Substitutions in a minibinder against an SCP-like extracellular protein

The target is an SCP-like extracellular protein from Alphaproteobacteria.

Target sequence: MRILPVLAVLLLATPAAAQEPFASRVLDAHNSERAAVGTAPLTWSEPLERDAQAWAETLARKGGGLEHADQRGQGENLWMGPANAYSVEQMVAGWAAEKRYYSPGVFADVVQSGNVVGHYTQIVWRSTTEVGCAVARAAENEVLVCRYGPPGNYIGKTAY

Starting binder sequence: EPLRLSLNGRNGRDRRRAYQFFILNAQRLAAEADDPEARRRYEEIVRILEDAKRAGTIRELIAALRRRFPSLVFQL

Folding the sequences together gives this model.
Amino acid sequence: MRILPVLAVLLLATPAAAQEPFASRVLDAHNSERAAVGTAPLTWSEPLERDAQAWAETLARKGGGLEHADQRGQGENLWMGPANAYSVEQMVAGWAAEKRYYSPGVFADVVQSGNVVGHYTQIVWRSTTEVGCAVARAAENEVLVCRYGPPGNYIGKTAY
Amino acid sequence: EPLRLSLNGRNGRDRRRAYQFFILNAQRLAAEADDPEARRRYEEIVRILEDAKRAGTIRELIAALRRRFPSLVFQL
């Protein structure tokens, strides 16, 4: 006596997307932009993350806006906006939107033209291998700091 | 799309210089805007930044911009 196979109608309930950890979300946003231009993916750096956290907390406490740290040997992108209003993906997309002003092989010329491209070019910088970021909040503002190693944005070189 | 002020890293080391370059960035975004409402908002940001540069208080500038433009983002 053979049991007939029950044809299982698989009703796929797609679960709501699980919230990914902060580091994975930041990496995915960066590496999506890098894949689009053919540069190798970044990896997460806990030392860079710690430096980013310290600076983000400093900027949030000061409340006077954005300022680059005196960080020798690290690239730095900064973002500030209203607290709890933007996803990390939206913050990185704000930097990446500068790609409309960038053509490979002309980084120094684009910078001289007065267009802002340096946040995007750091995201996709070919020789950069690591990133670490952190968010800090104070009052109504949220600050994202990302640090990069090796630093990008050398005048006279191409990002990719 | 959120209102956004951006600056290259080498121009942003001095806070007062950073806000001067935000004026230039907002002027360019106003000139490029296809949407007349976006253009008017960036032109208003320019006026606020110019007034605050003369008045000399950066902390009050950020508060005033936030009250006027709740979604405004800064990038450096």
């Amino acid at each position: 006596m053979r049991i007939l196979p029950v044809l299982a109608v698989l009703l796929l309930a797609t679960p709501a997307a699980a919230q990914e950890p902060f580091a994975s979300r930041v990496l995915d946003a960066h590496n999506s932009e890098r894949a689009a231009v053919g540069t190798a993916p970044l990896t997460w750096s806990e030392p860079l993350e710690r430096d980013a956290q310290a600076w983000a907390e400093t900027l949030a406490r000061k409340g006077g806006g954005l300022e680059h740290a005196d960080q020798r040997g690290q690239g730095e992108n900064l973002w500030m906006g209203p607290a709890n209003a933007y996803s990390v993906e939206q913050m990185v997309a704000g930097w990446a939107a500068e790609k409309r002003y960038y053509s490979p092989g002309v980084f120094a010329d684009v910078v001289q033209s007065g267009n802002v491209v340096g946040h995007y070019t750091q995201i996709v910088w070919r020789s950069t291998t690591e990133v670490g970021c952190a968010v800090a909040r104070a009052a109504e503002n949220e600050v994202l700091v990302c640090r990069y190693g090796p630093p990008g944005n050398y005048i006279g070189k191409t990002a990719y | 799309e959120p209102l956004r002020l951006s600056l290259n890293g080498r121009n942003g080391r001095d806070r007062r210089r950073a806000y001067q370059f935000f004026i230039l960035n907002a002027q360019r975004l106003a000139a490029e805007a296809d949407d007349p409402e976006a253009r008017r908002r960036y032109e208003e940001i320019v006026r606020i930044l110019e007034d605050a540069k003369r008045a000399g208080t950066i902390r009050e500038l950020i508060a005033a911009l936030r009250r006027r433009f709740p979604s405004l983002v800064f990038q450096l």

Every structure and binding outcome described here comes from computation rather than experiment.

Candidate 1 carries S6K+R66I. In the starting binder, Ser6 on the first strand rests against target Val116, while Arg66 on the third helix contacts target Gly81 and hydrogen-bonds to Asn141. Against the starting design, predicted binding is far weaker. No reliable bound arrangement emerges. A crowded lysine or the loss of the arginine's hydrogen bond could be responsible, and the starting design remains the incumbent.

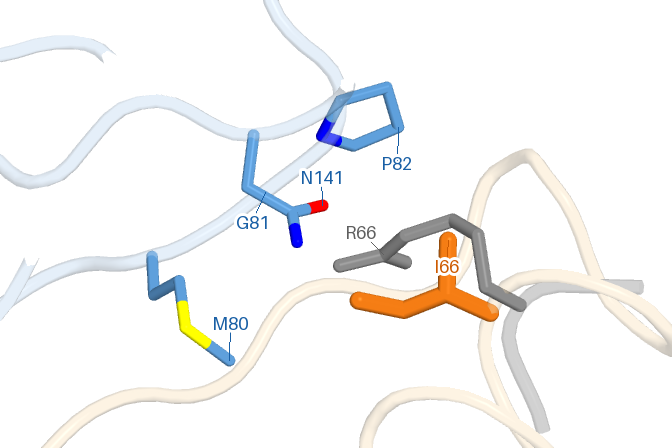
R66I near target Met80, Gly81, Pro82 and Asn141, with the old side chain gray, the new one orange and target residues blue. In every panel, a dashed line is a polar contact in that particular model; the discussion ignores those that don't recur across predictions.

Candidate 2 carries Y19W, at a first-helix position with no persistent target contact. The variant is modelled as equivalent to the incumbent and is not kept. Trp19 makes no lasting contact either, which probably explains why exchanging aromatic rings matters little.

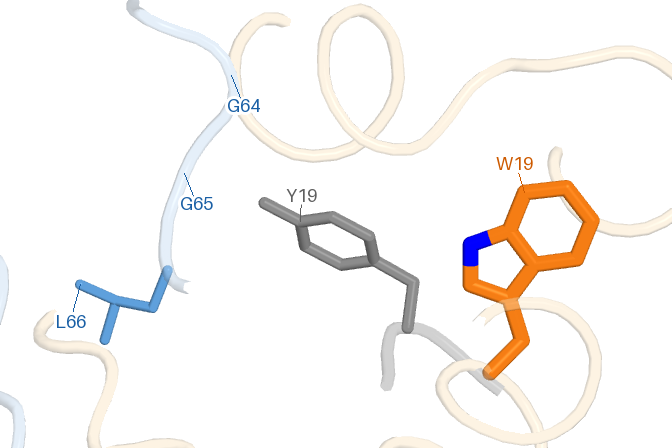
Y19W with target Gly64, Gly65 and Leu66.

Candidate 3 carries R4Q+F74T. Binder Arg4 lies against target Gly94, and Phe74, on the binder's second strand, both contacts target Met80 and pairs with its backbone. The predicted effect is strongly unfavorable, and the pair is dropped. The binder cannot be placed with confidence. Threonine may cover Met80 poorly, although the two substitutions are not separated.

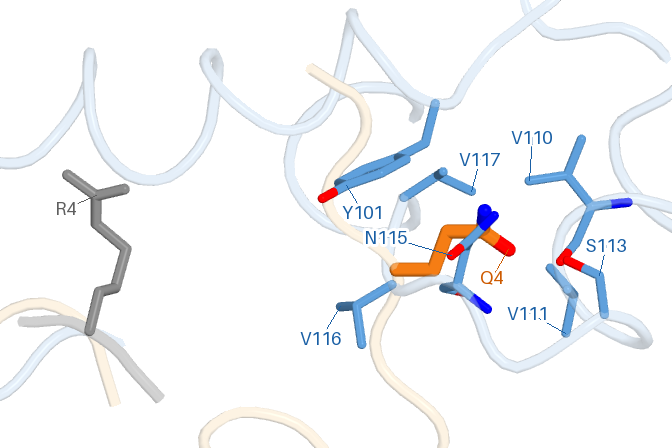
R4Q, laid onto the earlier design's pose, with target residues including Tyr101, Asn115 and Val116.

Candidate 4 carries E32L+L72R. Glu32 on the binder's first helix leans on target Tyr101 and hydrogen-bonds to it, while binder Leu72 only grazes target Met80, Gly81 and Pro82. With this pair, the computed interaction is far weaker than that of the incumbent, which stays. No dependable pose results. Leucine cannot supply the side-chain hydrogen bond, but the new charge at position 72 could also be at fault.

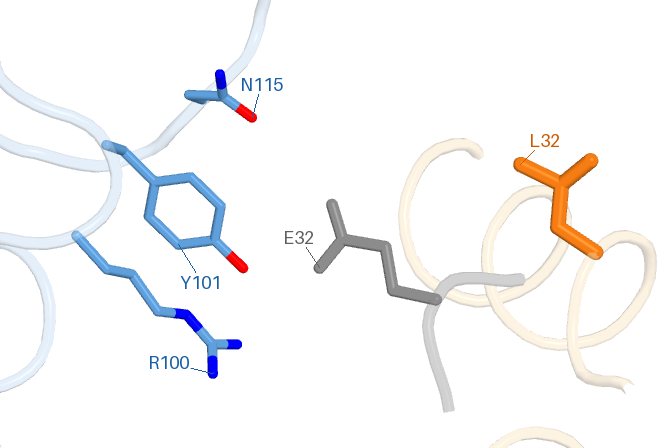
E32L, laid onto the earlier design's pose, with target Arg100, Tyr101 and Asn115.

Candidate 5 carries G9P+L76A. Binder Gly9 brushes target His68. The binder's terminal Leu76 sits among target Leu66, Glu67, His68 and Leu78, with its backbone bonded to Leu78 and His119. The pair is predicted to be neutral and is not kept. Ala76 retains the backbone bonds but loses Glu67 and His68, and contacts with target Gly94 disappear. Binder Pro9 and Leu7 now meet target His68 and Leu66, respectively, so gains may offset losses.

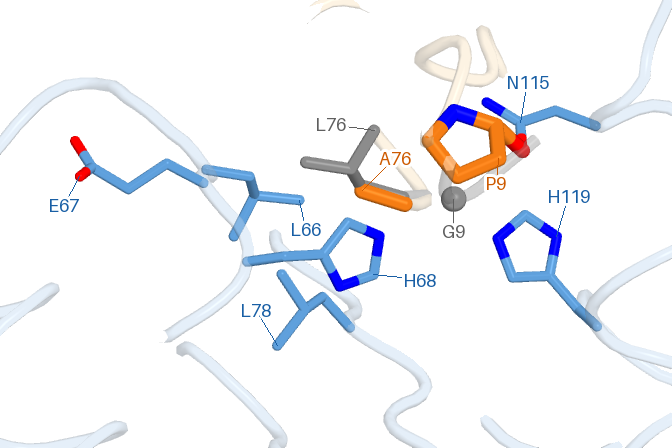
G9P+L76A with target residues including Leu66, His68, Leu78 and His119.

Candidate 6 carries F21H+L76V, changing the same terminal leucine along with first-helix Phe21, which has no stable target contact. The binder is predicted to outperform the incumbent and replaces it. His21 reaches target Val111, while Val76 keeps the backbone bonds and contacts with target Leu66, His68 and Leu78. The added helix contact or valine's preference for strands may account for the gain.

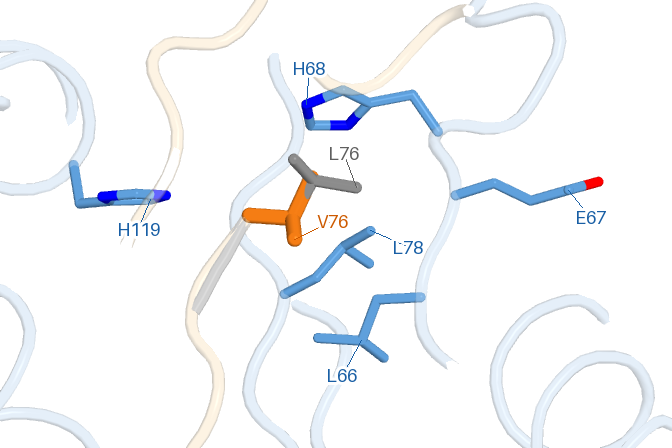
L76V with target Leu66, Glu67, His68, Leu78 and His119.

Candidate 7 carries F74W, where the binder's phenylalanine lies against target Met80. Relative to the incumbent, predicted binding is stronger, and the substitution is carried forward. Trp74 has the same partner and backbone pairing. Its larger ring plausibly covers more of the flexible, nonpolar methionine side chain.

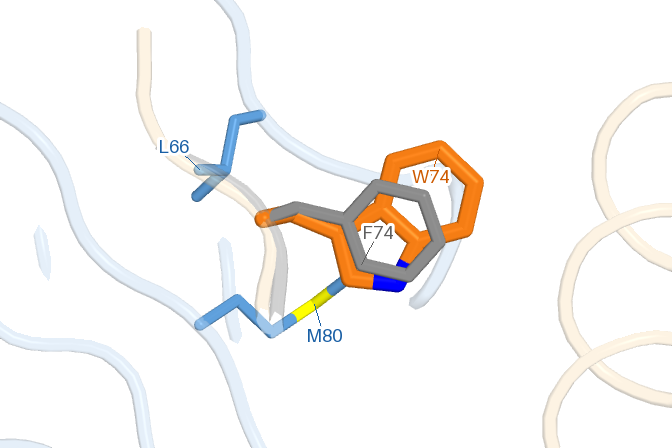
F74W with target Leu66 and Met80.

Candidate 8 carries P2N+L3Y. Near the binder's amino terminus, Pro2 rests on target Tyr86 and Leu3 has no regular partner on the target. The variant is modelled as a severely compromised binder and is discarded. Asn2 still touches Tyr86 and adds a hydrogen bond, Tyr3 stays unengaged, and binder Arg4 gains contact with target Gly94. These contacts do not explain the decline.

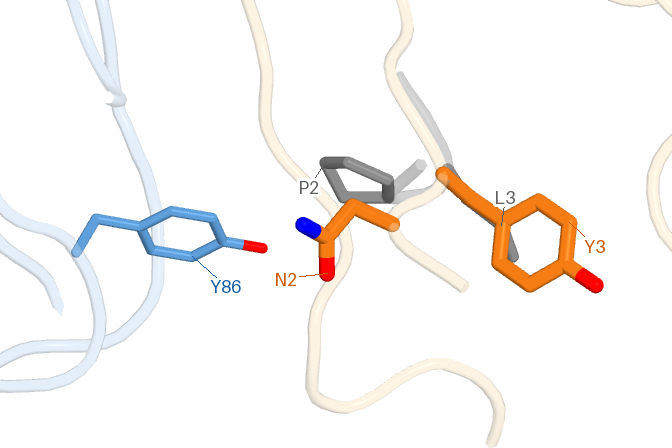
P2N+L3Y with target Tyr86.

Candidate 9 carries L3Y alone, replacing the same noncontacting leucine. The computed effect is unfavorable, so Leu3 stays. Tyr3 again makes no sustained target contact, suggesting an effect on the binder's own conformation. The loss is smaller than in candidate 8, which implies that P2N adds a cost there.

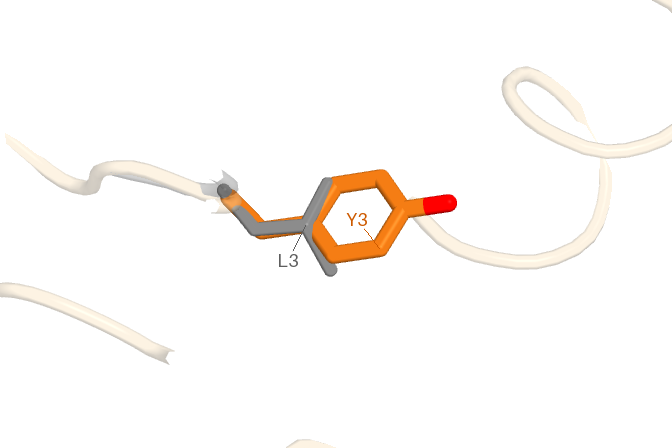
L3Y, with no target residue close enough to be drawn.

Candidate 10 carries L3Y+S71K. Binder Ser71, in the loop before the second strand, hydrogen-bonds through its backbone to target Tyr86. The modelled interaction is weaker than the incumbent's, and the pair is set aside. Lys71 keeps that bond and also lies against Tyr86, while Tyr3 remains off the target. Since L3Y alone fares similarly, it is the likelier cause.

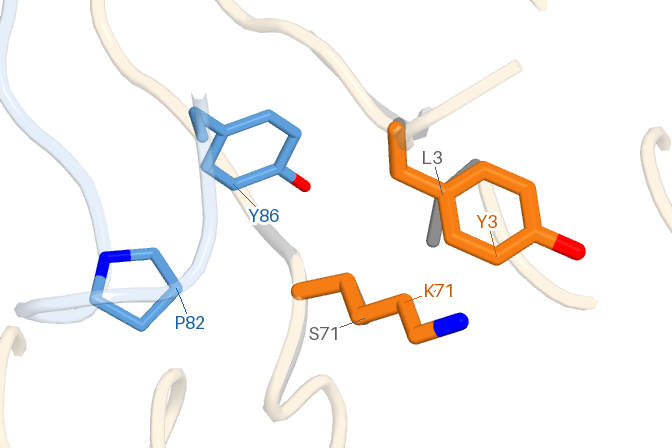
L3Y+S71K with target Pro82 and Tyr86.

Candidate 11 carries R10M+G12Q in the loop after the binder's first strand. Arg10 contacts target Ile155, and Gly12 skims target Glu67 and His68. The pair is predicted to be highly detrimental and is rejected. The binder's placement becomes uncertain, leaving no new contacts to interpret. Removing the arginine or reshaping the loop might be the cause.

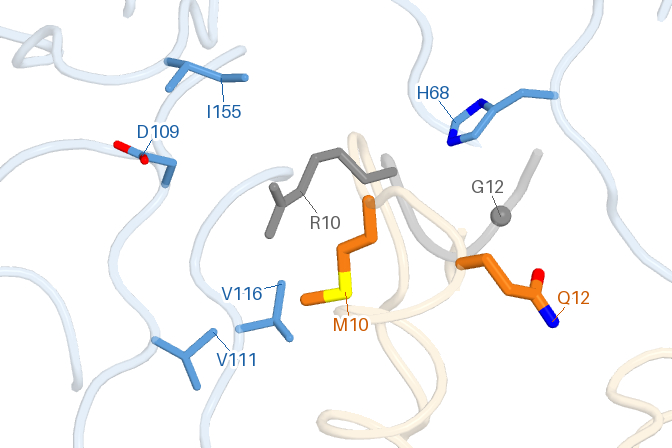
R10M+G12Q with target residues including His68, Val116 and Ile155.

Candidate 12 carries L72P+V76A. Binder Leu72 lightly touches target residues Met80 to Pro82, and binder Val76 contacts target Leu66, His68 and Leu78. The variant is predicted to fall far short of the incumbent and is dropped. No convincing complex forms. Alanine is tolerated in candidate 5, so suspicion falls on proline, which may distort the backbone leading into the second strand.

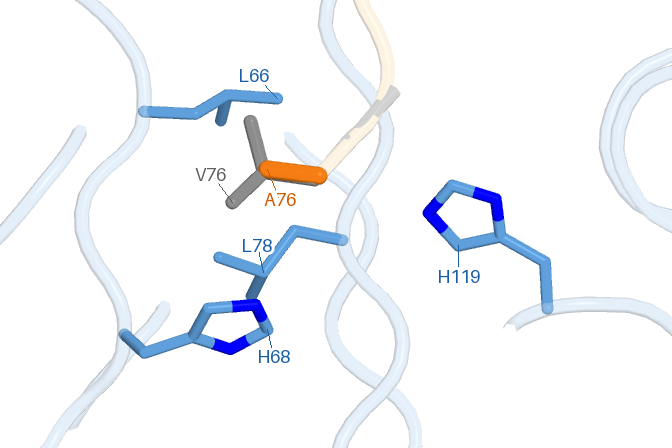
V76A with target Leu66, His68, Leu78 and His119.

Candidate 13 carries G12M+R17Y. Binder Gly12 has only marginal contact with target Glu67 and His68, and first-helix Arg17 has no consistent target partner. Compared with the incumbent, computed binding is stronger, and both substitutions are adopted. Met12 settles against target Gly65 and Leu66 and pairs with the Leu66 backbone. Binder Asn11 now touches target Glu67 and bonds to the His68 backbone, and binder Arg13 forms a salt bridge with Glu67, although binder Gln75 loses target Trp79. Tyr17 stays unengaged, so the better-seated loop is the likely, though not isolated, source of the gain.

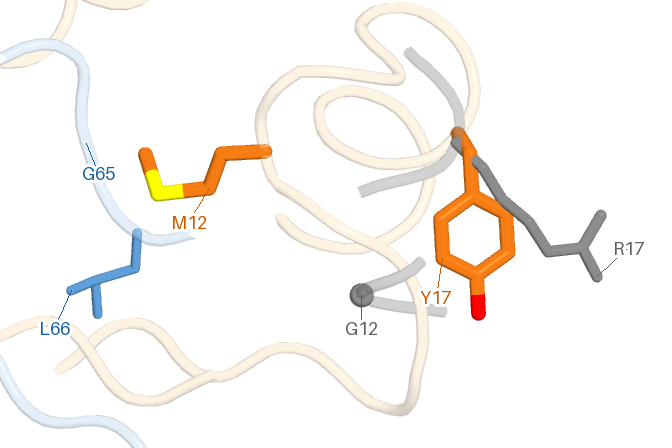
G12M+R17Y, with the old binder laid onto the new pose, beside target Gly65 and Leu66.

Candidate 14 carries R4G+S71K. Binder Arg4 now only brushes target Gly94, and Ser71 has its backbone bond to target Tyr86. The variant is modelled as equivalent to the incumbent and is not retained. Gly4 has no lasting contact, Lys71 adds packing against Tyr86, and binder Gln75 loses a hydrogen bond to target Glu98. These changes may roughly cancel.

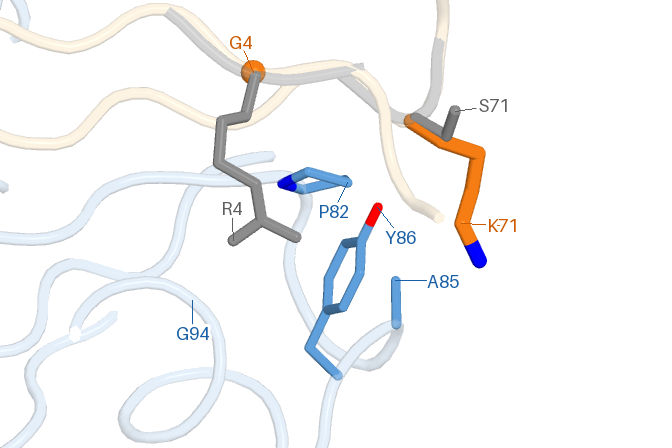
R4G+S71K with target Pro82, Ala85, Tyr86 and Gly94.

Candidate 15 carries E32Q. In the incumbent, Glu32 forms a salt bridge with target Arg100 in addition to engaging Tyr101. The predicted effect is neutral, and Glu32 stays. Gln32 loses the salt bridge but keeps the packing and hydrogen bond with Tyr101, which binder Leu29 now also touches. The negative charge therefore appears dispensable.

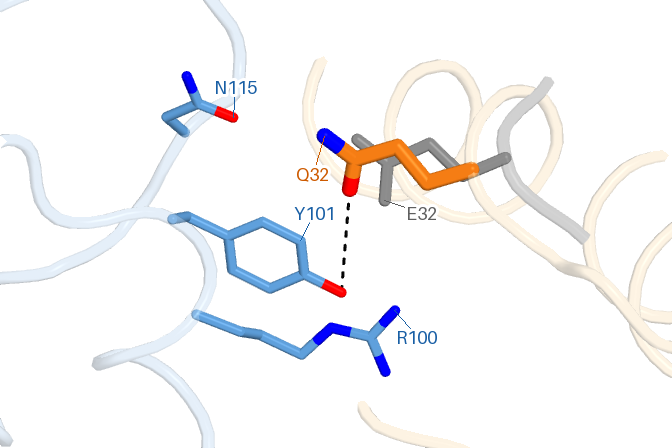
E32Q with target Arg100, Tyr101 and Asn115.

Candidate 16 carries V76A alone, shortening the side chain that meets target Leu66, His68 and Leu78. The computed interaction about matches that of the incumbent, which is retained. Ala76 gives up His68 but preserves both leucine contacts and the backbone bonds. Elsewhere, binder Arg59 reaches target Gly64, and binder Glu32 loses its bond to target Tyr101. Position 76 seems to depend more on its backbone than on side-chain size.

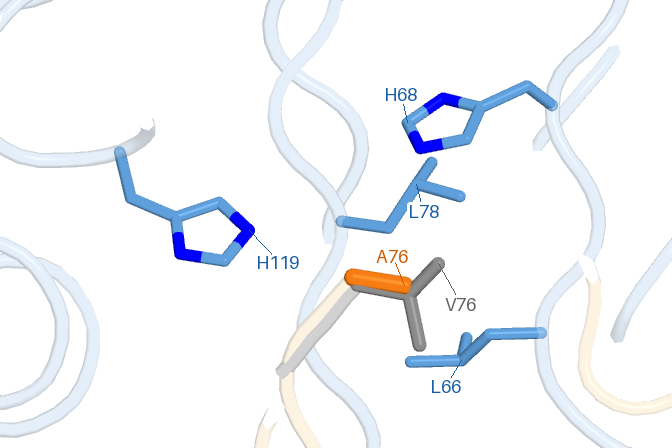
V76A beside target Leu66, His68, Leu78 and His119.

Candidate 17 carries M12W+P70G. Binder Met12 lies on target Gly65 and Leu66 with backbone pairing to the latter, while binder Pro70 just reaches target Pro82. The pair is predicted to be strongly detrimental and is discarded. Trp12 contacts target Leu66 and Glu67 and still bonds to the Leu66 backbone, but the backbone-to-backbone pairing is gone. Binder Asn11, Arg66 and Gln75 lose contacts with target Glu67, Pro82 and Glu98, respectively, though Gln75 regains target Trp79. The bulky ring may displace its loop, or glycine may loosen the other one.

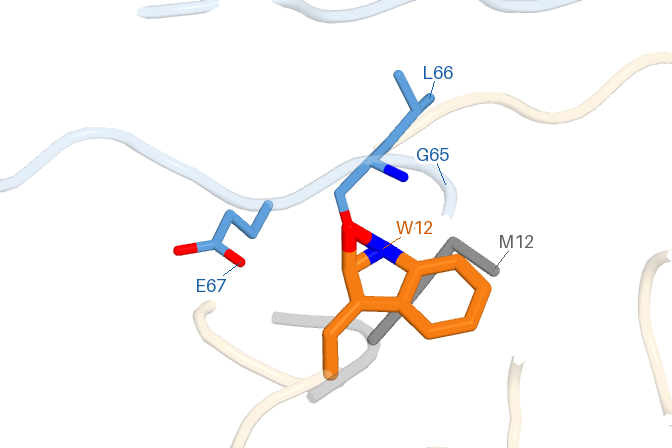
M12W with target Gly65, Leu66 and Glu67.

Candidate 18 carries E32D+S71K. Binder Glu32 engages target Arg100 and Tyr101, and the Ser71 backbone bonds to target Tyr86. The variant is predicted to outperform the incumbent and succeeds it. Asp32 holds Tyr101 by packing and hydrogen bonding without the salt bridge, while Lys71 keeps its backbone bond and lies along target Ala85 and Tyr86. The shorter acid and lysine's long aliphatic stem may both fit more closely. S71K brings no evident gain in its earlier pairings and E32D is not tested alone, so neither can be given sole credit.

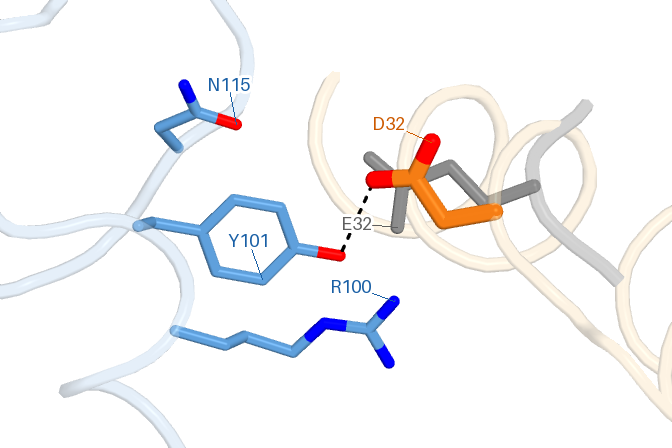
E32D with target Arg100, Tyr101 and Asn115.

The best design is candidate 18, which accumulates G12M+R17Y+F21H+E32D+S71K+F74W+L76V. Its interface is modelled with confidence, and it is predicted to bind far better than the starting design.

Final binder sequence: EPLRLSLNGRNMRDRRYAYQHFILNAQRLAADADDPEARRRYEEIVRILEDAKRAGTIRELIAALRRRFPKLVWQV

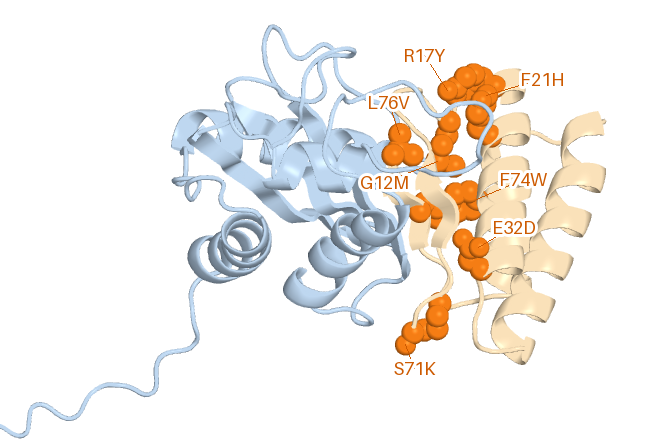
The final complex, with the target pale blue, the binder pale orange and side chains that differ from the start as orange spheres.

The predictions favor a binder whose terminal strand pairs with the target backbone at Leu78 and Met80. Along that strand, Val73 covers target Trp79 and Tyr86, and Gln75 hydrogen-bonds to target Gly94, Trp95 and Glu98. A large aromatic suits position 74, where tryptophan is the only gain traced to a single substitution, and a small nonpolar residue suffices at 76.

Around the strand, the favored binder has a flexible, nonpolar methionine at 12 in a loop that follows target Gly65 to His68, and histidine at 21 against target Val111. It offers target Tyr101 a hydrogen-bonding side chain at 32, which need not be charged, and places Pro2 and Lys71 against target Tyr86. Most of these preferences rest on paired substitutions.

The predictions disfavor tyrosine at binder position 3, even though it makes no steady contact. With less certainty, because each is tested only in a pair, they also argue against asparagine at 2, lysine at 6, glutamine or tryptophan at 12, leucine at 32, glycine at 70, proline or arginine at 72, threonine at 74, and nonpolar replacements for Arg10 or Arg66.